Target: Ribosome-binding factor A, from unclassified Gammaproteobacteria (the sequence may be one domain of it): MAKEFSRSRRVADLIQRELAGLIQRDIQDHDLGMVTLSTIDVSPDLKNAKVFFTCIGNTATLEQVVVRLNAHIGQFRHELSKTLILRSVPKLKFVYDYSLDRANKLTSLIDSLHIDASDTEQNPDQQD
Starting design, an antibody Fv of VH and VL, each chain numbered sequentially: VH: QVQLKQSGPGLVQPSQSLSITCTVSGFEIEMEDFHWVRQSPGKGLEWLGLIIHFGKKAYSPAFISRLSISEDNSKSQVFFKMNSLQADDTAIYFCARIDDELGGRALIYWGQGTSVTVSS VL: DIVMTQSQKFMSTTVGDRVSITCKASQNVGNLFAWYQQKPGQSPKLLIYSASSRYTGVPDRFTGSGSGTDFTLTISNMQSEDLADYFCQQSYDDSLFTFGGGTKLEIK

Backbone model:
């Protein structure tokens, strides 16, 4: 139980590091823009991984970016198998991370109100 | 093609529980997000909650105290349970799914709906 | 809660007309917005996602426009099979999707 949870996080971290490099090095499609991995969730049985990403400067549509990244899953799993010491590499699925998009829109709105002097009328919400 | 098939209609007495099963075909459910929505003449469409990839859940604040969503991946089934039903819970209940490869988080696949009547 | 308002509950129309259905969000939802069609006894069907993208199989007479808070679904050259209820929906708040109250298209 606790071990499986820790393993999933560990595998997610390993995949994120290796996969980020593979995307930058091996995918030469300028239409995708700058693809950034935000979070990887790995199932407790280590068979599946959902890879959340954002992109900036893409000329392709978000749907096209998702389709093209997912078309490379076989190649990515093959390369990951060379560097990760796992019984098998999880199945991958790339999904756009809309939560970062929402956060960026809120930050932009606040900046445009001209109330962003240093120290601001701060919300300590980031402190939970 | 993806299909979501719901359990049959329900007649429920006040303060009883409602249980609905959504049986999924066409893909593995473990990596997908499933939503529950109800529709009533007085309140229209109301989002109730979801179960997301690998079993994490979220519930609308209005229903969180009496709603439970779960899944059985081996049977490709998603389960909805709501307790303490009242007359204004009379509605058609839907399971629905997004498609992670499309943007916008739109609900693309819908079950046929389960008509639930709460009567004394 | 993000309130989605469809101010027109009913709209009378005729075959061949151009019809515009509006929806207003109580706050900026970007383009995380969809339109659904629902015929009696059926489940909702997705028409437009991401504010302006037509879902597969949706006729090109359906056009979604707008962003932020003001959204419009336009049906050009209205057909008899387009008589239905139409709902807007925001997915900006992924912890609480909300829907508009619906707009029913009817003859005359």
């Amino acid at each position: 139980m606790a071990k499986e949870f820790s393993r999933s996080r560990r595998v997610a971290d390993l995949i994120q590091r290796e996969l980020a490099g593979l995307i930058q090095r091996d995918i030469q499609d300028h239409d995708l823009g700058m693809v950034t991995l935000s979070t990887i969730d790995v199932s407790p049985d280590l068979k599946n991984a959902k890879v959340f990403f954002t992109c900036i400067g893409n000329t392709a549509t978000l749907e096209q970016v998702v389709v093209r990244l997912n078309a490379h899953i076989g190649q990515f799993r093959h390369e990951l198998s060379k560097t990760l010491i796992l019984r098998s590499v999880p199945k991958l699925k790339f999904v756009y991370d809309y939560s970062l998009d929402r956060a960026n829109k809120l930050t932009s709105l606040i900046d445009s109100l001209h109330i962003d002097a240093s120290d601001t009328e701060q919300n300590p919400d980031q402190q939970d | 093609q993806v299909q979501l098939k719901q359990s049959g209609p329900g007649l429920v007495q006040p303060s009883q529980s409602l249980s609905i099963t959504c049986t999924v075909s066409g893909f593995e459910i473990e990596m997908e997000d499933f939503h529950w929505v109800r529709q009533s003449p007085g309140k229209g469409l109301e989002w109730l909650g979801l179960i997301i990839h690998f079993g994490k859940k979220a519930y609308s604040p209005a229903f969180i105290s009496r709603l439970s969503i779960s899944e059985d991946n081996s049977k490709s089934q998603v389960f909805f349970k709501m307790n303490s039903l009242q007359a204004d819970d009379t509605a058609i209940y839907f399971c629905a799914r997004i498609d992670d490869e499309l943007g916008g988080r739109a609900l693309i696949y819908w079950g046929q709906g389960t008509s639930v009547t709460v009567s004394s | 809660d993000i309130v989605m308002t469809q101010s027109q509950k009913f709209m009378s129309t005729t075959v061949g007309d151009r019809v515009s259905i509006t929806c207003k969000a109580s706050q900026n939802v970007g383009n995380l917005f969809a339109w659904y069609q629902q015929k009696p006894g059926q489940s909702p069907k997705l028409l437009i996602y991401s504010a302006s993208s037509r879902y597969t199989g949706v006729p090109d007479r359906f056009t979604g426009s707008g962003s932020g808070t003001d959204f419009t679904l336009t049906i050009s050259n209205m057909q008899s099979e387009d008589l239905a209820d139409y709902f807007c929906q925001q997915s900006y708040d992924d912890s609480l999707f909300t829907f508009g109250g619906g707009t029913k298209l009817e003859i005359k």
Every structure and every verdict on binding below came from computation, not from experimental data.

Trial 1 changed two VH residues of the starting design, F54->H in CDR-H2 and G103->A in CDR-H3. F54 had packed against D41, V42, S43 and N48 of the target, while G103 made only slight contact with target E63 and Y98. Binding to the target under F54->H plus G103->A was predicted to be impaired, and the starting design remained the parent. The model gave no dependable placement for either new side chain. Histidine is more polar than phenylalanine, which may have suited the F54 site less well, but the two changes were not separated.

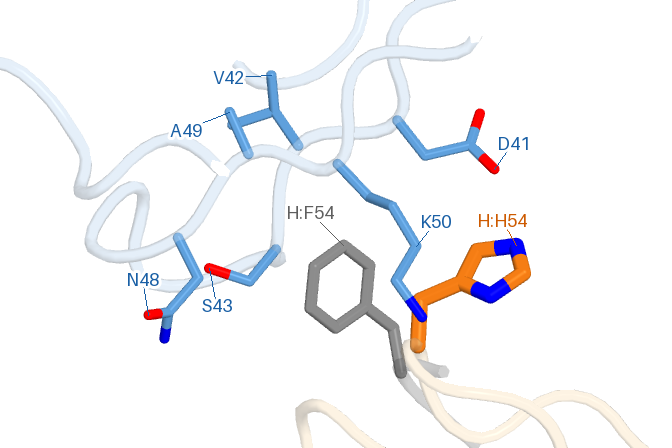
Close-up of VH F54->H, laid onto the parent's pose, with the old side chain in gray, the new one in orange and target residues D41, V42, S43, N48, A49 and K50 in blue. Here and below, any dashes link polar atoms that lie close in one sampled model; the discussion ignores those that don't recur across predictions.

Trial 2 made three VH changes to the parent: F54->L in CDR-H2, and D100->I and E101->D in CDR-H3. F54 sat on the same four target residues as before. D100 formed salt bridges with target K50 and K93 and lay against V95, and E101 packed on target V66. Our model suggested that the triple change hinders recognition of the target, so the parent stayed. None of the three new residues was placed reliably. One likely cost was charge: isoleucine cannot form the salt bridges that D100 made with the two lysines.

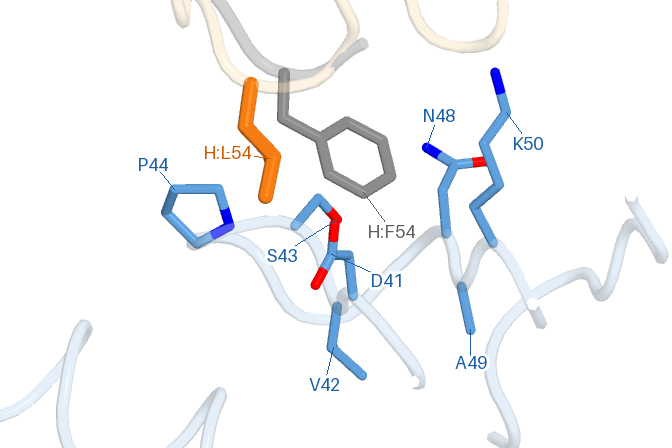
Close-up of VH F54->L, laid onto the parent's pose, with target residues D41, V42, S43, P44, N48, A49 and K50.

Trial 3 again made three VH changes: E30->F and D33->S in CDR-H1, and R105->P in CDR-H3. E30 had sat near target D45, a residue of like charge. D33 only grazed target K50, and R105 packed on target Y98. Model output for this trio: impaired predicted binding to the target, with the parent retained. The new contacts could not be read with any confidence. Removing the like charge at position 30 did not rescue the set. Proline is much smaller than arginine, so lost contact with Y98 may have contributed.

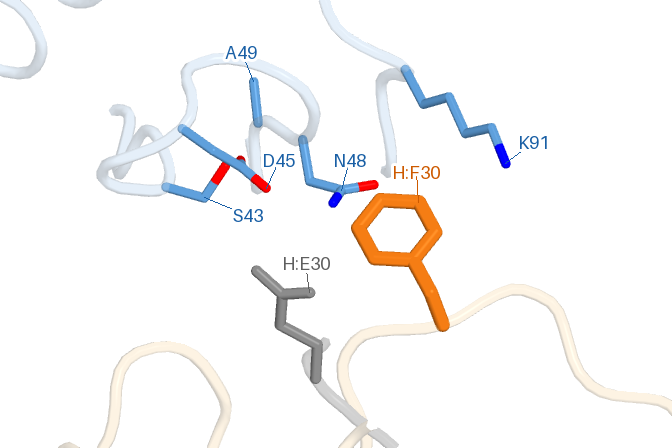
Close-up of VH E30->F, laid onto the parent's pose, with target residues S43, D45, N48, A49 and K91.

Trial 4 made one change, VH G103->I in CDR-H3. In the parent, G103 had no side chain to offer and only skimmed target E63 and Y98. G103->I / the target: predicted favorable, and this variant became the parent. I103 now packed on target L62, E63, Y96 and Y98, and VH M31 gained packing on target K50. The likely reason was the nonpolar side chain itself, which gave this part of the loop something to lay against L62 and the two tyrosines.

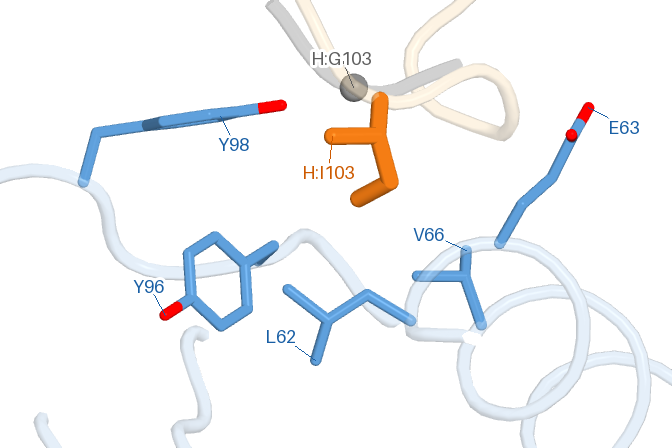
Close-up of VH G103->I with target residues L62, E63, V66, Y96 and Y98.

Trial 5 moved to the light chain with a single change, VL Y49->T, at a framework position. Y49 had hydrogen-bonded to target E63 and packed on it. The Y49->T substitution was predicted to reduce affinity for the target, and the parent was kept. T49 made no lasting contact with the target. Threonine also has a hydroxyl group, but it is far smaller than tyrosine, which probably explains the lost contact with E63.

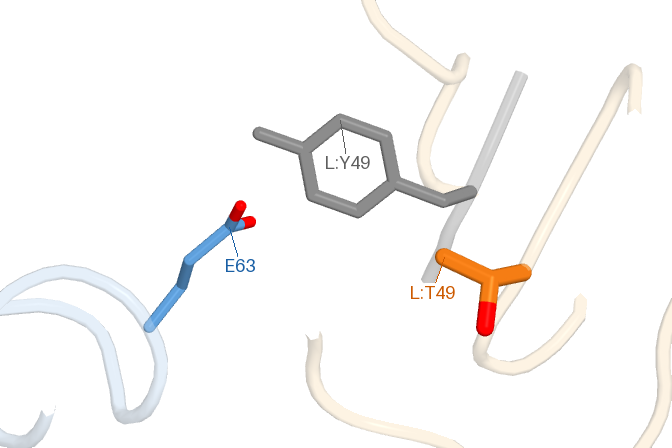
Close-up of VL Y49->T with target residue E63.

Trial 6 put three VH changes on the parent: E28->T in CDR-H1, F54->L in CDR-H2 and L102->P in CDR-H3. E28 lay lightly near target K91, F54 packed on D41, V42, S43 and N48, and L102 had slight contact with target E63 and Y98. Regarding the target, the triple variant was predicted to be a far worse binder than the parent, which stayed in place. No new contact could be trusted. Leucine lacks the aromatic ring of F54, a plausible part of the loss, though the trial could not apportion blame among the three.

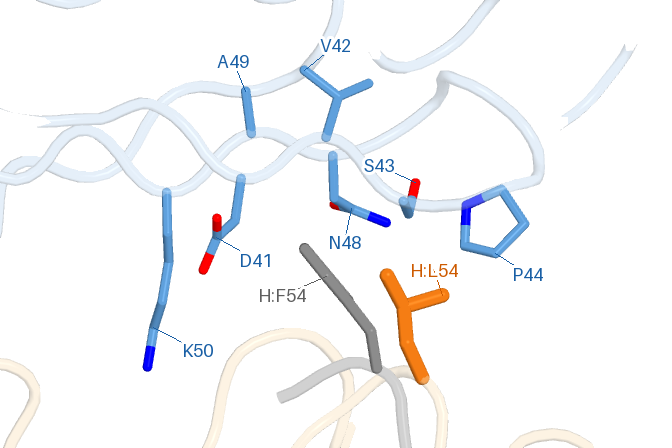
Close-up of VH F54->L, laid onto the parent's pose, with target residues D41, V42, S43, P44, N48, A49 and K50.

Trial 7 changed VH E32->D in CDR-H1, with E101->G and I103->S in CDR-H3. E32 had a salt bridge with target K93, E101 packed on target V66, and I103 covered L62, E63, Y96 and Y98. Binding to the target under these three changes was predicted to be impaired, and the parent was unchanged. D32 kept the salt bridge with K93. G101 retained only slight contact with V66 and K93, S103 held no lasting contact, and the whole binding pose moved. Serine is smaller and more polar than isoleucine, which probably weakened the contact around L62 and the tyrosines.

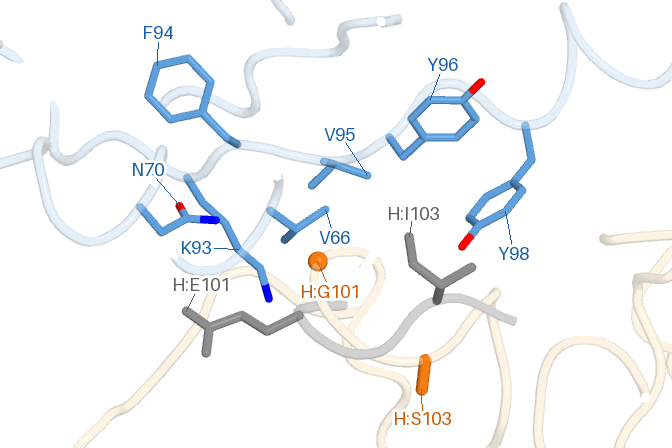
Close-up of VH I103->S and E101->G with target residues V66, N70, K93, F94, V95, Y96 and Y98.

Trial 8 combined VH D33->Y in CDR-H1, VH L102->I in CDR-H3 and VL Y49->I in the framework. In this parent D33 formed a salt bridge with target K50, L102 touched E63 and Y98 lightly, and Y49 both hydrogen-bonded to and packed on E63. Our model suggested that the combination strongly hinders recognition of the target, and the parent held. None of the new side chains had a trustworthy position. The isoleucine side chain at VL 49 cannot hydrogen-bond to E63, which may account for part of the drop.

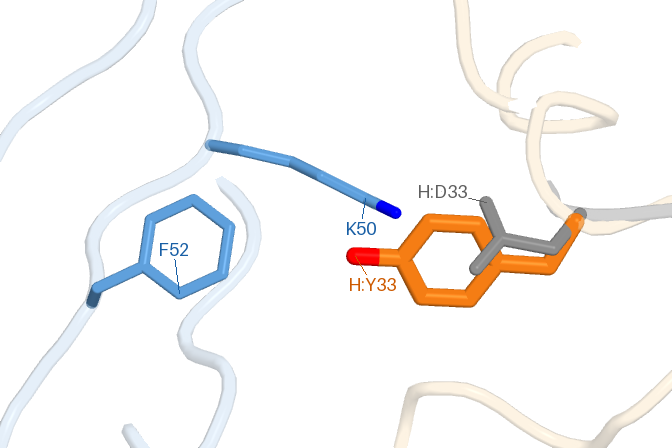
Close-up of VH D33->Y, laid onto the parent's pose, with target residues K50 and F52.

Trial 9 tested VH L102->I alone. L102, in CDR-H3, had only slight contact with target E63 and Y98. Model output for L102->I: improved predicted binding to the target, making this the parent. I102 touched the same two residues just as lightly, while M31 lost its packing on K50 and E101 its packing on V66. The contacts therefore did not explain the gain.

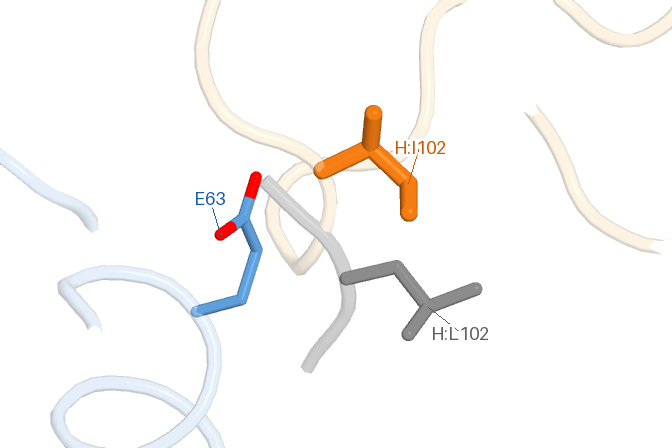
Close-up of VH L102->I with target residue E63.

Trial 10 changed VH I52->R in CDR-H2, VL L32->F in CDR-L1 and VL D94->E in CDR-L3. I52 had no lasting contact with the target, L32 packed on target Y98, and D94 had a salt bridge with target R102. I52->R, L32->F and D94->E / the target: predicted favorable as a set, and the set was carried into the parent. R52 still made no lasting contact, F32 still packed on Y98, and E94 now only brushed R102. An aromatic ring at VL 32 may have suited Y98, but the trial did not isolate it.

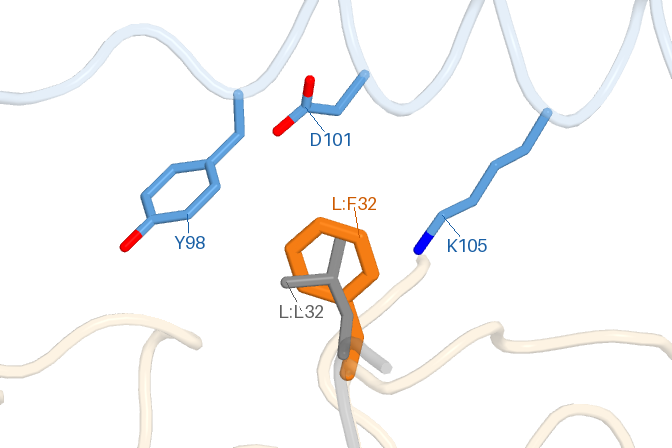
Close-up of VL L32->F with target residues Y98, D101 and K105.

Trial 11 returned to CDR-H2 with VH F54->W alone. F54 still packed on target D41, V42, S43 and N48. The F54->W substitution was predicted to reduce affinity for the target sharply, and the parent was kept. W54 packed on D41 and P44 instead, giving up V42, S43 and N48, and E101 lost its packing on V67. Tryptophan is also aromatic, so its larger size was the likelier problem.

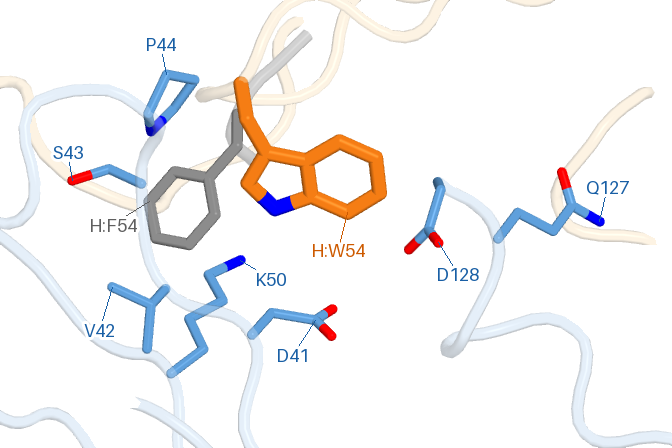
Close-up of VH F54->W with target residues D41, V42, S43, P44, K50, Q127 and D128.

Trial 12 changed VH K57->T in CDR-H2 and VL F97->Y in CDR-L3. Neither K57 nor F97 had a lasting contact with the target. Regarding the target, the double variant was predicted to be a better binder than the parent, and it took the parent's place. T57 and Y97 made no lasting contact either. Elsewhere, M31 packed on K50 again, the backbone of VL S91 hydrogen-bonded to R102, and VL E94 packed on R102. How the two changes might have led to these gains was not clear from the contacts.

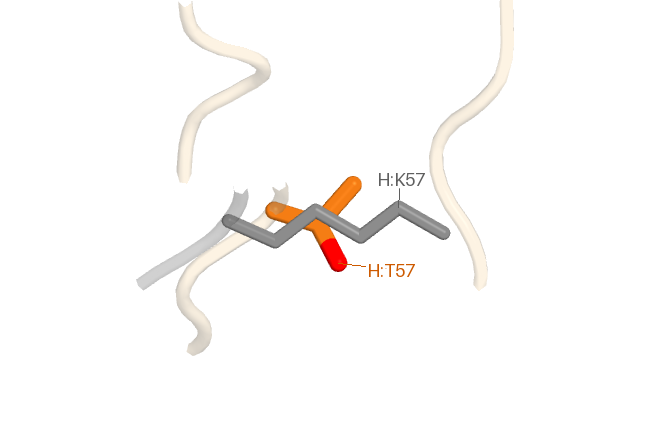
Close-up of VH K57->T, with no target residue close enough to be drawn.

Trial 13 changed VH I103->A in CDR-H3, with VL G30->D and F32->L in CDR-L1. I103 packed on L62, E63, Y96 and Y98, and its backbone hydrogen-bonded to E63. G30 had slight contact with target K105, and F32 packed on Y98 and R102. Binding to the target under this trio was predicted to be impaired, leaving the parent as it was. A103 reached only L62, and L32 only Y98. D30 did gain a salt bridge with K105, but M31 lost K50, VL N28 lost K105 and VL S91 lost R102. Alanine's smaller nonpolar side chain was a probable weakness at position 103.

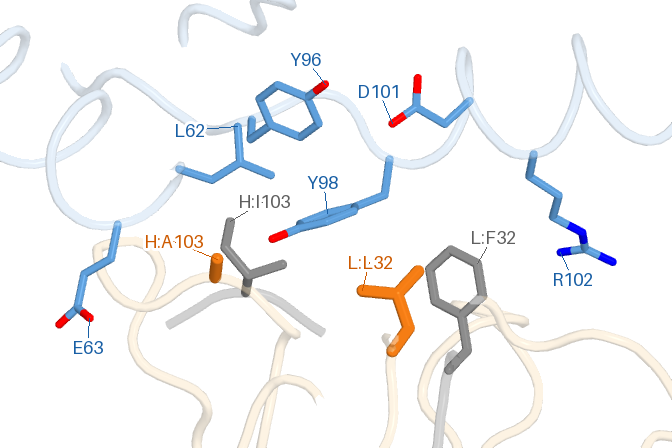
Close-up of VH I103->A and VL F32->L with target residues L62, E63, Y96, Y98, D101 and R102.

Trial 14 changed VH D33->E in CDR-H1, VH A106->P in CDR-H3 and VL F33->L in CDR-L1. D33 had a salt bridge with target K50, while A106 and VL F33 had no lasting contact. Our model suggested that the three changes together enhance recognition of the target, and the variant replaced the parent. Yet E33 no longer held K50, and P106 and L33 touched nothing lastingly. VL N28, F32 and S91 also lost contacts, with K105, R102 and R102 respectively. The contacts left the improvement unexplained.

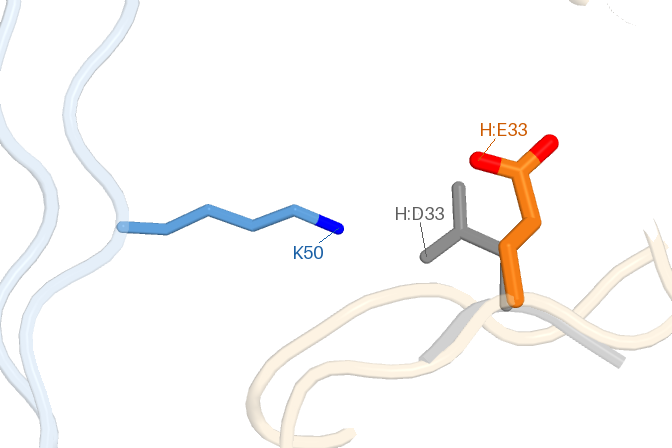
Close-up of VH D33->E with target residue K50.

The design from trial 14 was the overall best, predicted to bind far better than the starting design: VH: QVQLKQSGPGLVQPSQSLSITCTVSGFEIEMEEFHWVRQSPGKGLEWLGLIRHFGKTAYSPAFISRLSISEDNSKSQVFFKMNSLQADDTAIYFCARIDDEIIGRPLIYWGQGTSVTVSS VL: DIVMTQSQKFMSTTVGDRVSITCKASQNVGNFLAWYQQKPGQSPKLLIYSASSRYTGVPDRFTGSGSGTDFTLTISNMQSEDLADYFCQQSYDESLYTFGGGTKLEIK

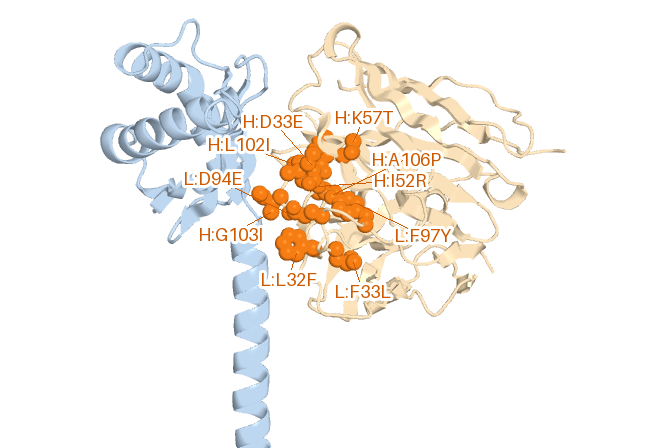
The whole final complex, with the target in pale blue, the binder in pale orange and the side chains that differ from the start as orange spheres.

Taken together, the predictions favored a binder that set acidic side chains against the target's basic residues. In the final model, VH E28 paired with K91, E32 with K93, D100 with K50 and K93, and VL E94 with R102. VH K56 made the reverse pairing with target D41. Not every such pair was decisive: the set containing D33->E scored better despite losing its bridge to K50, and the set containing G30->D scored worse despite gaining one to K105.

VH 54 favored phenylalanine. Tryptophan failed alone, and histidine and leucine appeared only in sets that lost. VH 103 favored a nonpolar side chain of good size: isoleucine helped alone, while serine and alanine sat in losing sets. VL 49 favored tyrosine against E63, since threonine alone was worse. VH 102 favored isoleucine over leucine, for reasons the contacts did not show. An aromatic residue at VL 32, facing Y98, looked promising but was never tested alone.

The predictions advised against shrinking VH 103 or VL 49, enlarging VH 54, or removing the acidic charge at VH 100, the last with less certainty because it was only tried alongside other changes.